# Substitutions in a minibinder against a response regulatory domain

The target was a response regulatory domain-containing protein.

Target sequence: MSNNPRSVSILLVDDDEINNFISIKLIKKALVSSEIKACLNGKFAIDELLKTQASGAENLPDYILLDINMPLMNGWEFLDEYKRLNIDPAGKSKIFIISSSVFSNDINKAKSYTLVKDFISKPLNIDKIRELFETEKHV

Starting minibinder sequence: SIPALEKKIKEIQDEMAPLGDKVVDHLNNGIYDDELMDLYAQIAVLQKELNKYLRKYRKAMRELANQ

Predicted structure:
Amino acid sequence: MSNNPRSVSILLVDDDEINNFISIKLIKKALVSSEIKACLNGKFAIDELLKTQASGAENLPDYILLDINMPLMNGWEFLDEYKRLNIDPAGKSKIFIISSSVFSNDINKAKSYTLVKDFISKPLNIDKIRELFETEKHV
Amino acid sequence: SIPALEKKIKEIQDEMAPLGDKVVDHLNNGIYDDELMDLYAQIAVLQKELNKYLRKYRKAMRELANQ
């Protein structure tokens, strides 16, 4: 812990509790060390991120894995609110969209969000997770 | 009681863990069979039960914080 923290902090934003449970297990198998939190909708995620920001911007997650199709606040609305509230001005968090959608409109819309690093199709597996984190080196 | 709720939550999580491990193995080997669907169904039953106790636990914690 003290000298070689390879722990990656990850926020899952997805209303599918079973997918969250499986995603956590997949990520734990793919990464040496991770701390993972899950929010069941975009509004809870915004509230959690605001609370985290208030306690210190360094506590913001390294990664946000965001589902698009959620009740209450969908993934697009989450991205708009995240930007509007200026939650992460330093750009600490890397946002990936994880979705079952394969429609080109959703993929193109994701590209219009400069904060979004990539669009990854469900279901996840270890290869997709390693590919996601392999493009970003961790300290 | 809060300790009793914590114990029940732990028991359900412990029951879910090996099922999740089997799902992960199926996904990583590209195996999408009837066993995978049965594992998801078993997890769904346990998740529903877990949610019941999580709601009770969160309510109990809110009441304690208000004292």

Every structure and binding outcome here came from a model, and none was measured.

## Gly20Asp

Predicted affinity for the target fell after Gly20Asp. Gly20, in the binder's first helix, had only grazed the target's Phe21, Ile22 and Lys25, and with aspartate there the model could not place the binder with confidence. Glycine has no side chain, so its light contact may have marked a close approach with little room for a charged group. The starting design remained the current lead.

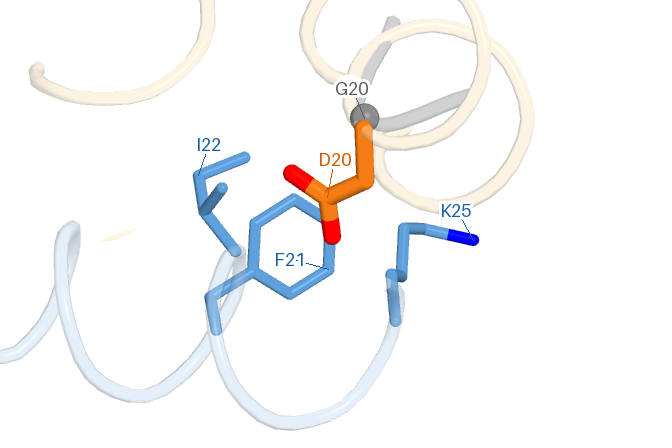
Gly20Asp is overlaid on the earlier design's pose, with the old residue in gray, the new side chain in orange and target Phe21, Ile22 and Lys25 in blue. Only one of the repeated predictions is pictured each time, with dashes for its possible hydrogen bonds; only those that persist from model to model count as bonds in the text.

## Gln47Asp

Gln47Asp seemed to hurt predicted binding. In the binder's second helix, Gln47 had rested against target Glu17, whereas the variant had no reliable bound arrangement. Aspartate is shorter than glutamine and negatively charged, so it plausibly lost reach while bringing like charges together. The substitution was dropped.

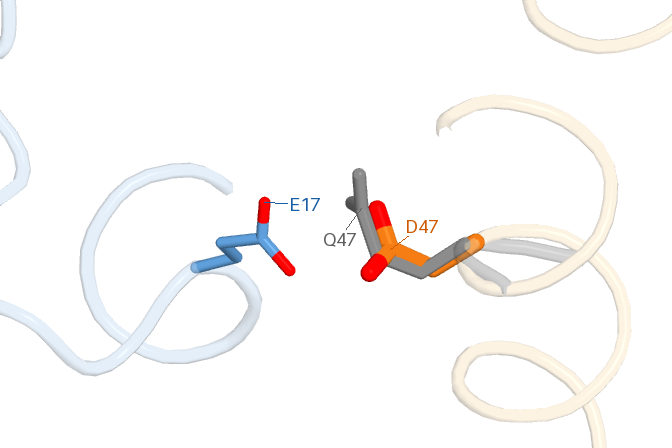
Gln47Asp is shown on the earlier design's pose beside target Glu17.

## Asn51Gln

In the calculations, Asn51Gln appeared to be neutral. Asn51, in the binder's second helix, had formed a hydrogen bond with target Glu17. Glutamine, longer by one methylene, simply lay against that residue, while binder Gln47 picked up a hydrogen bond to it. One bond may have made up for the other, and the current lead stayed as it was.

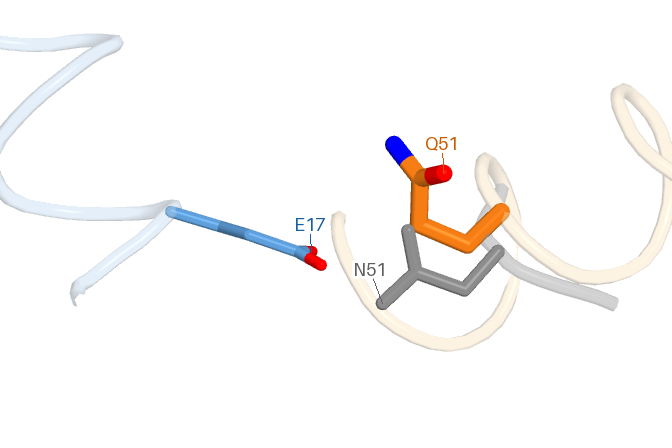
Asn51Gln is shown with target Glu17.

## Ala17Gln+Asp21Gln+Asn28Tyr

Consider Ala17Gln+Asp21Gln+Asn28Tyr, which tended to worsen modelled binding. All three positions lay in the binder's first helix. Ala17 had made a backbone hydrogen bond with target Lys25, and Asp21 a salt bridge with the same lysine. Binder Asn28 had sat against target Ile126 and hydrogen-bonded to its backbone.

The variant gave no trustworthy complex and was set aside. Losing the charge at position 21 or crowding position 28 with a ring could each have done harm, but the combination left the cause open.

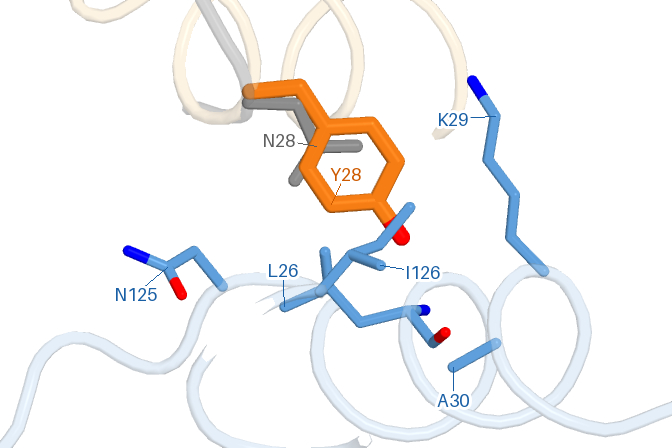
Asn28Tyr is overlaid on the earlier design's pose, among target Leu26, Lys29, Ala30, Asn125 and Ile126.

## Ala17Arg+Ile43Gln+Ala44Gln

From what the model said, Ala17Arg+Ile43Gln+Ala44Gln likely diminished binding. In the binder's second helix, Ile43 had nestled against target Ile18 and Phe21, and Ala44 had just brushed Ile18. The variant's position on the target was uncertain.

Glutamine may have been too polar for that hydrophobic patch, and arginine at binder position 17 may have been repelled by target Lys25. No single substitution could be blamed, and none was kept.

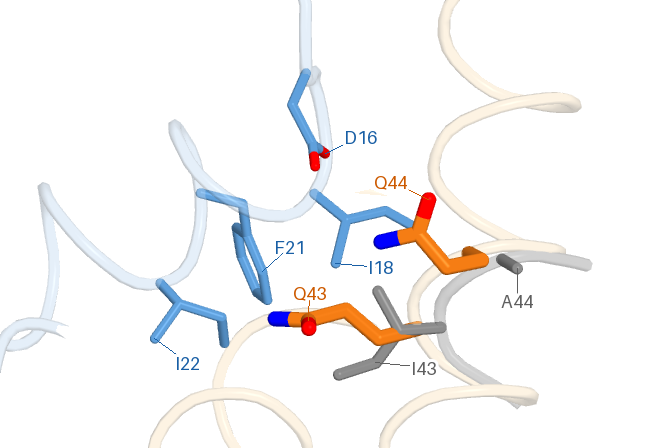
Ile43Gln+Ala44Gln is shown on the earlier design's pose with target Asp16, Ile18, Phe21 and Ile22.

## Gly20Ala

Computed affinity was reduced after Gly20Ala. The binder gained only a methyl group facing target Phe21, Ile22 and Lys25, yet the model no longer settled on a binding mode. Since a small neutral residue had now fared poorly, as aspartate had, lack of space seemed a better explanation than charge alone. Gly20 stayed.

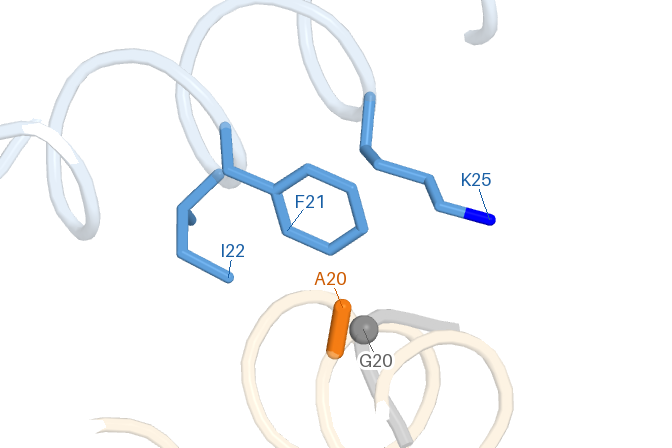
Gly20Ala is shown facing target Phe21, Ile22 and Lys25.

## Gln47Phe

Gln47Phe seemed to help predicted binding. Where glutamine had lain against target Glu17 alone, phenylalanine kept that contact and also reached target Ile18 and Phe21. The ring probably covered more of the hydrophobic patch already used by binder Ile43, one helical turn away. This variant became the current lead.

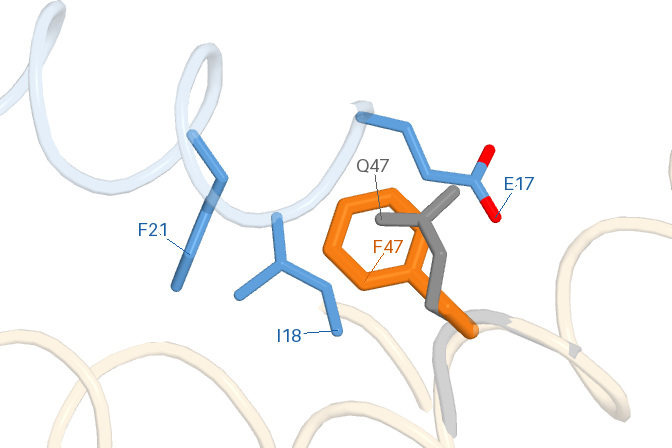
Gln47Phe is shown with target Glu17, Ile18 and Phe21.

## Phe47Ser

According to the prediction, Phe47Ser appeared to compromise binding. It removed the ring that had spanned target Glu17, Ile18 and Phe21, and no dependable complex emerged. Together with the aspartate result, this suggested that short polar side chains could not cover the surface opposite binder position 47. The current lead kept Phe47.

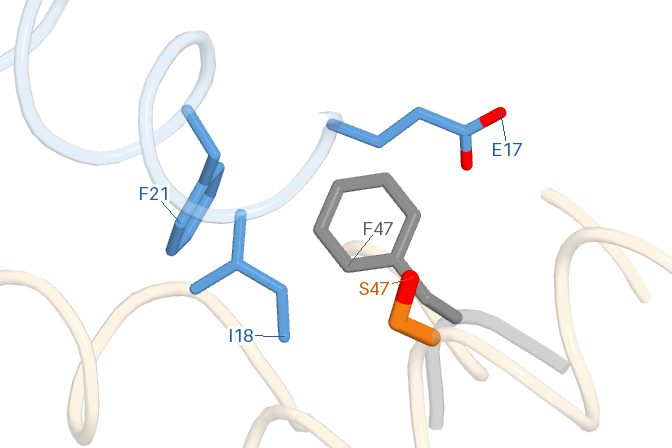
Phe47Ser is shown opposite target Glu17, Ile18 and Phe21.

## Ala17Asp

Take Ala17Asp, which tended to improve computed binding. The binder retained its backbone hydrogen bond with target Lys25, and the new carboxylate added a salt bridge to that residue. With binder Asp21 a turn along the helix, the lysine now lay beside a more acidic surface, which probably explained the gain. Asp17 joined Phe47 in the current lead.

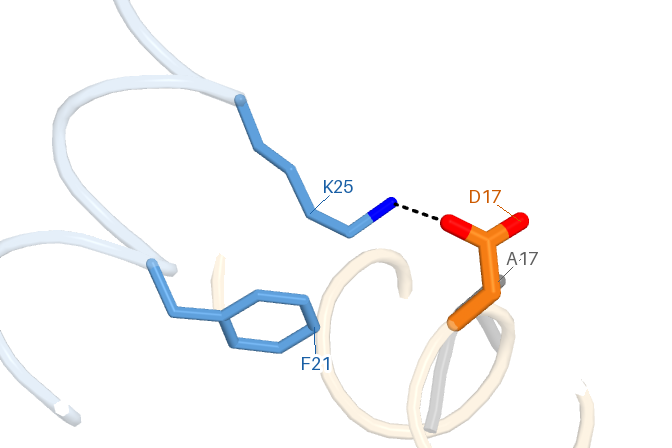
Ala17Asp is shown with target Phe21 and Lys25.

## Lys7Ala+His26Lys+Ala44Lys

By the model's account, Lys7Ala+His26Lys+Ala44Lys likely enhanced binding. Positions 7 and 26, in the binder's first helix, had no lasting contact with the target before or after. In the second helix, Ala44 had scarcely reached target Ile18, whereas Lys44 lay against it.

Lysine carries its charge at the end of a long hydrocarbon stem, and that stem can cover a hydrophobic neighbor. This was a plausible source of the gain, but Ala44Lys was not tested alone. All three substitutions passed into the current lead.

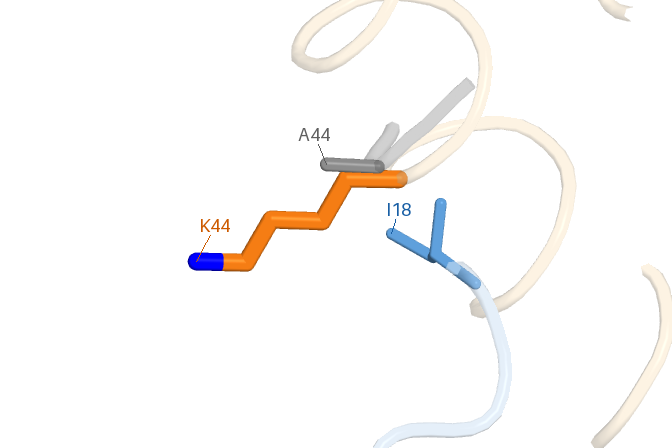
Ala44Lys is shown beside target Ile18.

## Asp21Trp

Predicted affinity was essentially unchanged after Asp21Trp. The binder gave up this position's salt bridge with target Lys25, and the indole ring leaned on target Lys25 and Lys29. Aromatic rings can lie along lysine side chains, so the new packing may have offset the lost charge pair, especially with Asp17 still in the binder. The current lead retained Asp21.

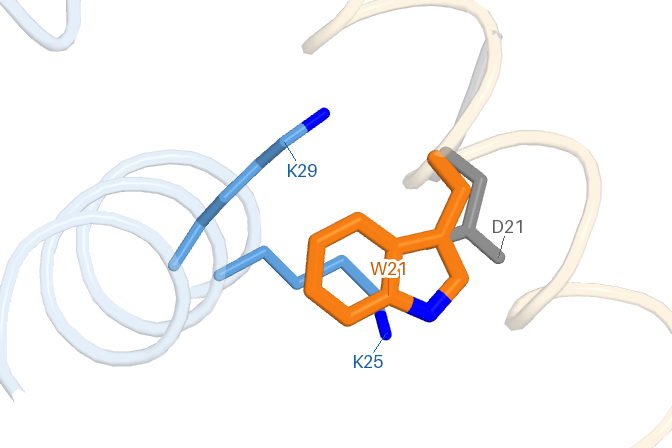
Asp21Trp is shown with target Lys25 and Lys29.

## Gly20Asp+Leu27Trp+Phe47Tyr

Gly20Asp+Leu27Trp+Phe47Tyr seemed to hurt modelled binding severely. Leu27, in the binder's first helix, had lightly touched target Ile22 and Leu26 and the loop residues Pro123, Leu124 and Asn125. The variant could not be placed reliably.

Gly20Asp had already been unfavorable alone, so it probably contributed. Tryptophan may also have overfilled the space at position 27, and tyrosine added a hydroxyl to the ring that had covered target Glu17, Ile18 and Phe21. Their shares could not be separated, and the variant was discarded.

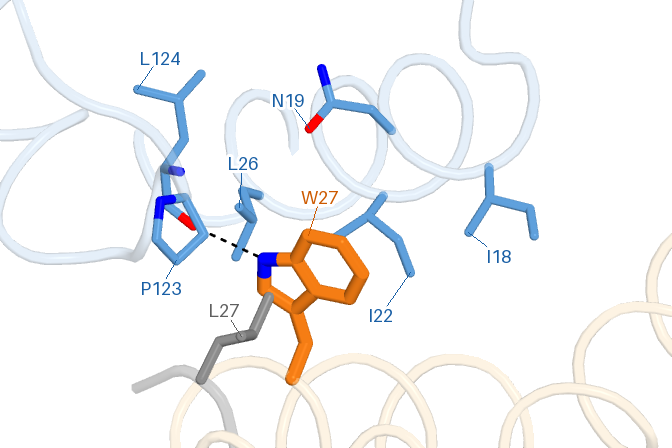
Leu27Trp is shown among target Ile18, Asn19, Ile22, Leu26, Pro123 and Leu124.

## Val24Trp

In the calculations, Val24Trp appeared to compromise binding badly. In the current lead, Val24 of the first helix fitted against target Lys25, Leu26 and Lys29, but with tryptophan the model found no convincing complex. The site probably suited a compact hydrophobic side chain and lacked room for the large ring that had been tolerated a turn away, at binder position 21. Val24 stayed.

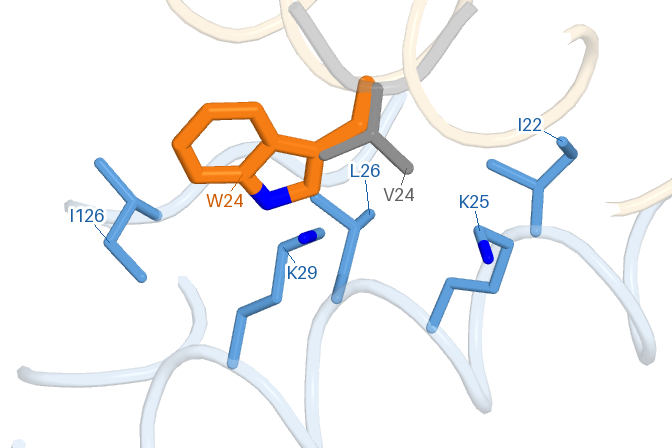
Val24Trp is shown with target Ile22, Lys25, Leu26, Lys29 and Ile126.

## Glu15Lys

Consider Glu15Lys, which tended to leave predicted binding alone. Neither side chain at this position in the binder's first helix made persistent contact with the target, which was presumably why even a charge reversal mattered little. The substitution was not carried forward.

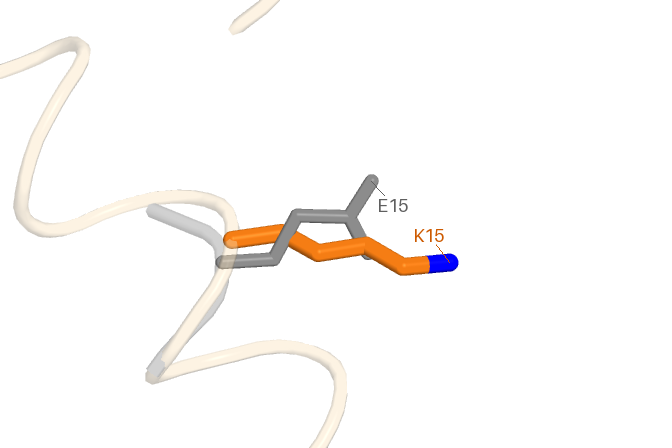
Glu15Lys is shown with no target residue near enough to be drawn.

## Asp17Ala

From what the model said, Asp17Ala likely diminished binding. Binder Asp17 had held target Lys25 through a salt bridge and a backbone hydrogen bond, while the restored alanine only skimmed target Phe21 and Lys25. Even the backbone bond that alanine had made in the starting design was absent. This reversal supported the idea that the carboxylate was useful, and Asp17 was kept.

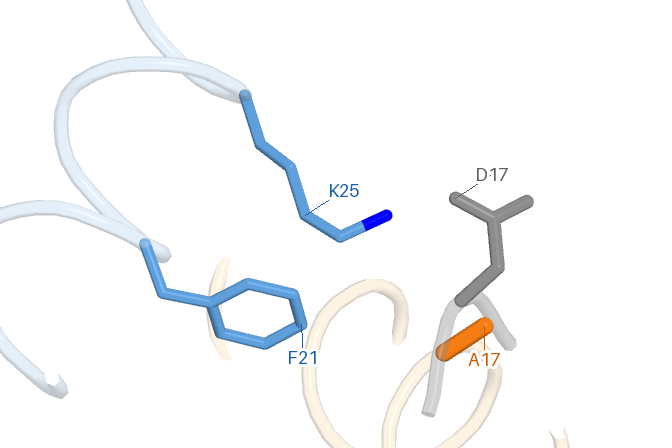
Asp17Ala is shown beside target Phe21 and Lys25.

## Asp17Ala+Val24Glu+Ile43Gln

Expected affinity fell sharply after Asp17Ala+Val24Glu+Ile43Gln, and the bound arrangement became uncertain. The binder lost the aspartate at position 17 that had paired with target Lys25, a change already unfavorable alone. It also acquired polar side chains where Val24 had met target Lys25, Leu26 and Lys29, and where Ile43 had met target Ile18 and Phe21.

Burying polar groups against hydrophobic residues is costly, which may have deepened the loss, although neither Val24Glu nor Ile43Gln was tested separately. The current lead was unchanged.

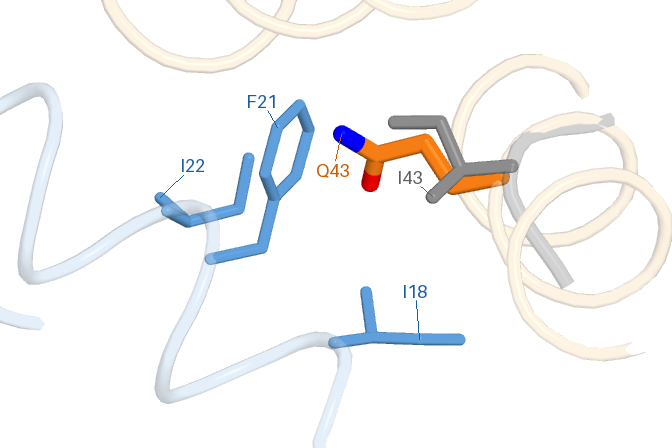
Ile43Gln is overlaid on the earlier design's pose with target Ile18, Phe21 and Ile22.

## The final design: Lys7Ala+Ala17Asp+His26Lys+Ala44Lys+Gln47Phe

The best design overall carried these five substitutions and was predicted to bind far better than the starting minibinder.

Final sequence: SIPALEAKIKEIQDEMDPLGDKVVDKLNNGIYDDELMDLYAQIKVLFKELNKYLRKYRKAMRELANQ

Its interface was modelled with confidence. Alongside the contacts already described, binder Met16 lay against target Phe21, binder Val23 against target Ile22, and binder Tyr40 against target Ile18, all as at the start. Tyr32, in a binder loop, also rested on target Pro123.

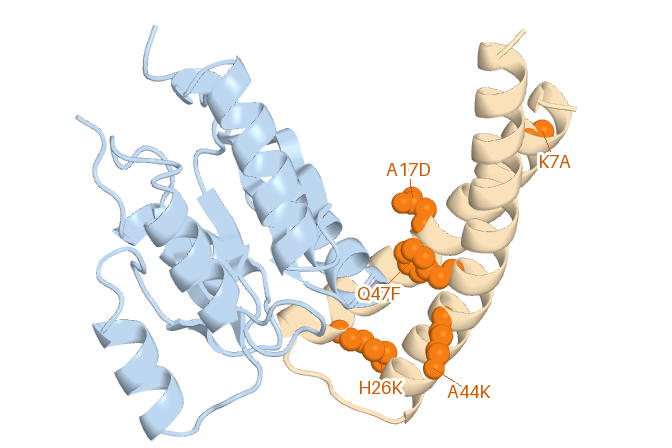
The whole final complex is shown with the target in pale blue, the binder in pale orange and the side chains that differ from the start as orange spheres.

## What this target wanted from a binder

The predictions favored hydrophobic cover for target Ile18, Phe21 and Ile22, supplied by binder Met16, Val23, Tyr40 and Ile43 and extended by phenylalanine at position 47. The stem of binder Lys44 may have added to it.

Around target Lys25, they favored aspartate at binder position 17, while position 21 accepted either aspartate or tryptophan. Binder Asn28 and Asn51 provided hydrogen bonds to the backbone of target Ile126 and to target Glu17, respectively, and glutamine served about as well at position 51.

The model disfavored short polar residues at binder position 47, a bulky ring at 24, and combinations that made 24 or 43 polar. Where the first helix ran along the target, it preferred a compact valine at position 24 and glycine at position 20, where even an added methyl group lowered predicted binding.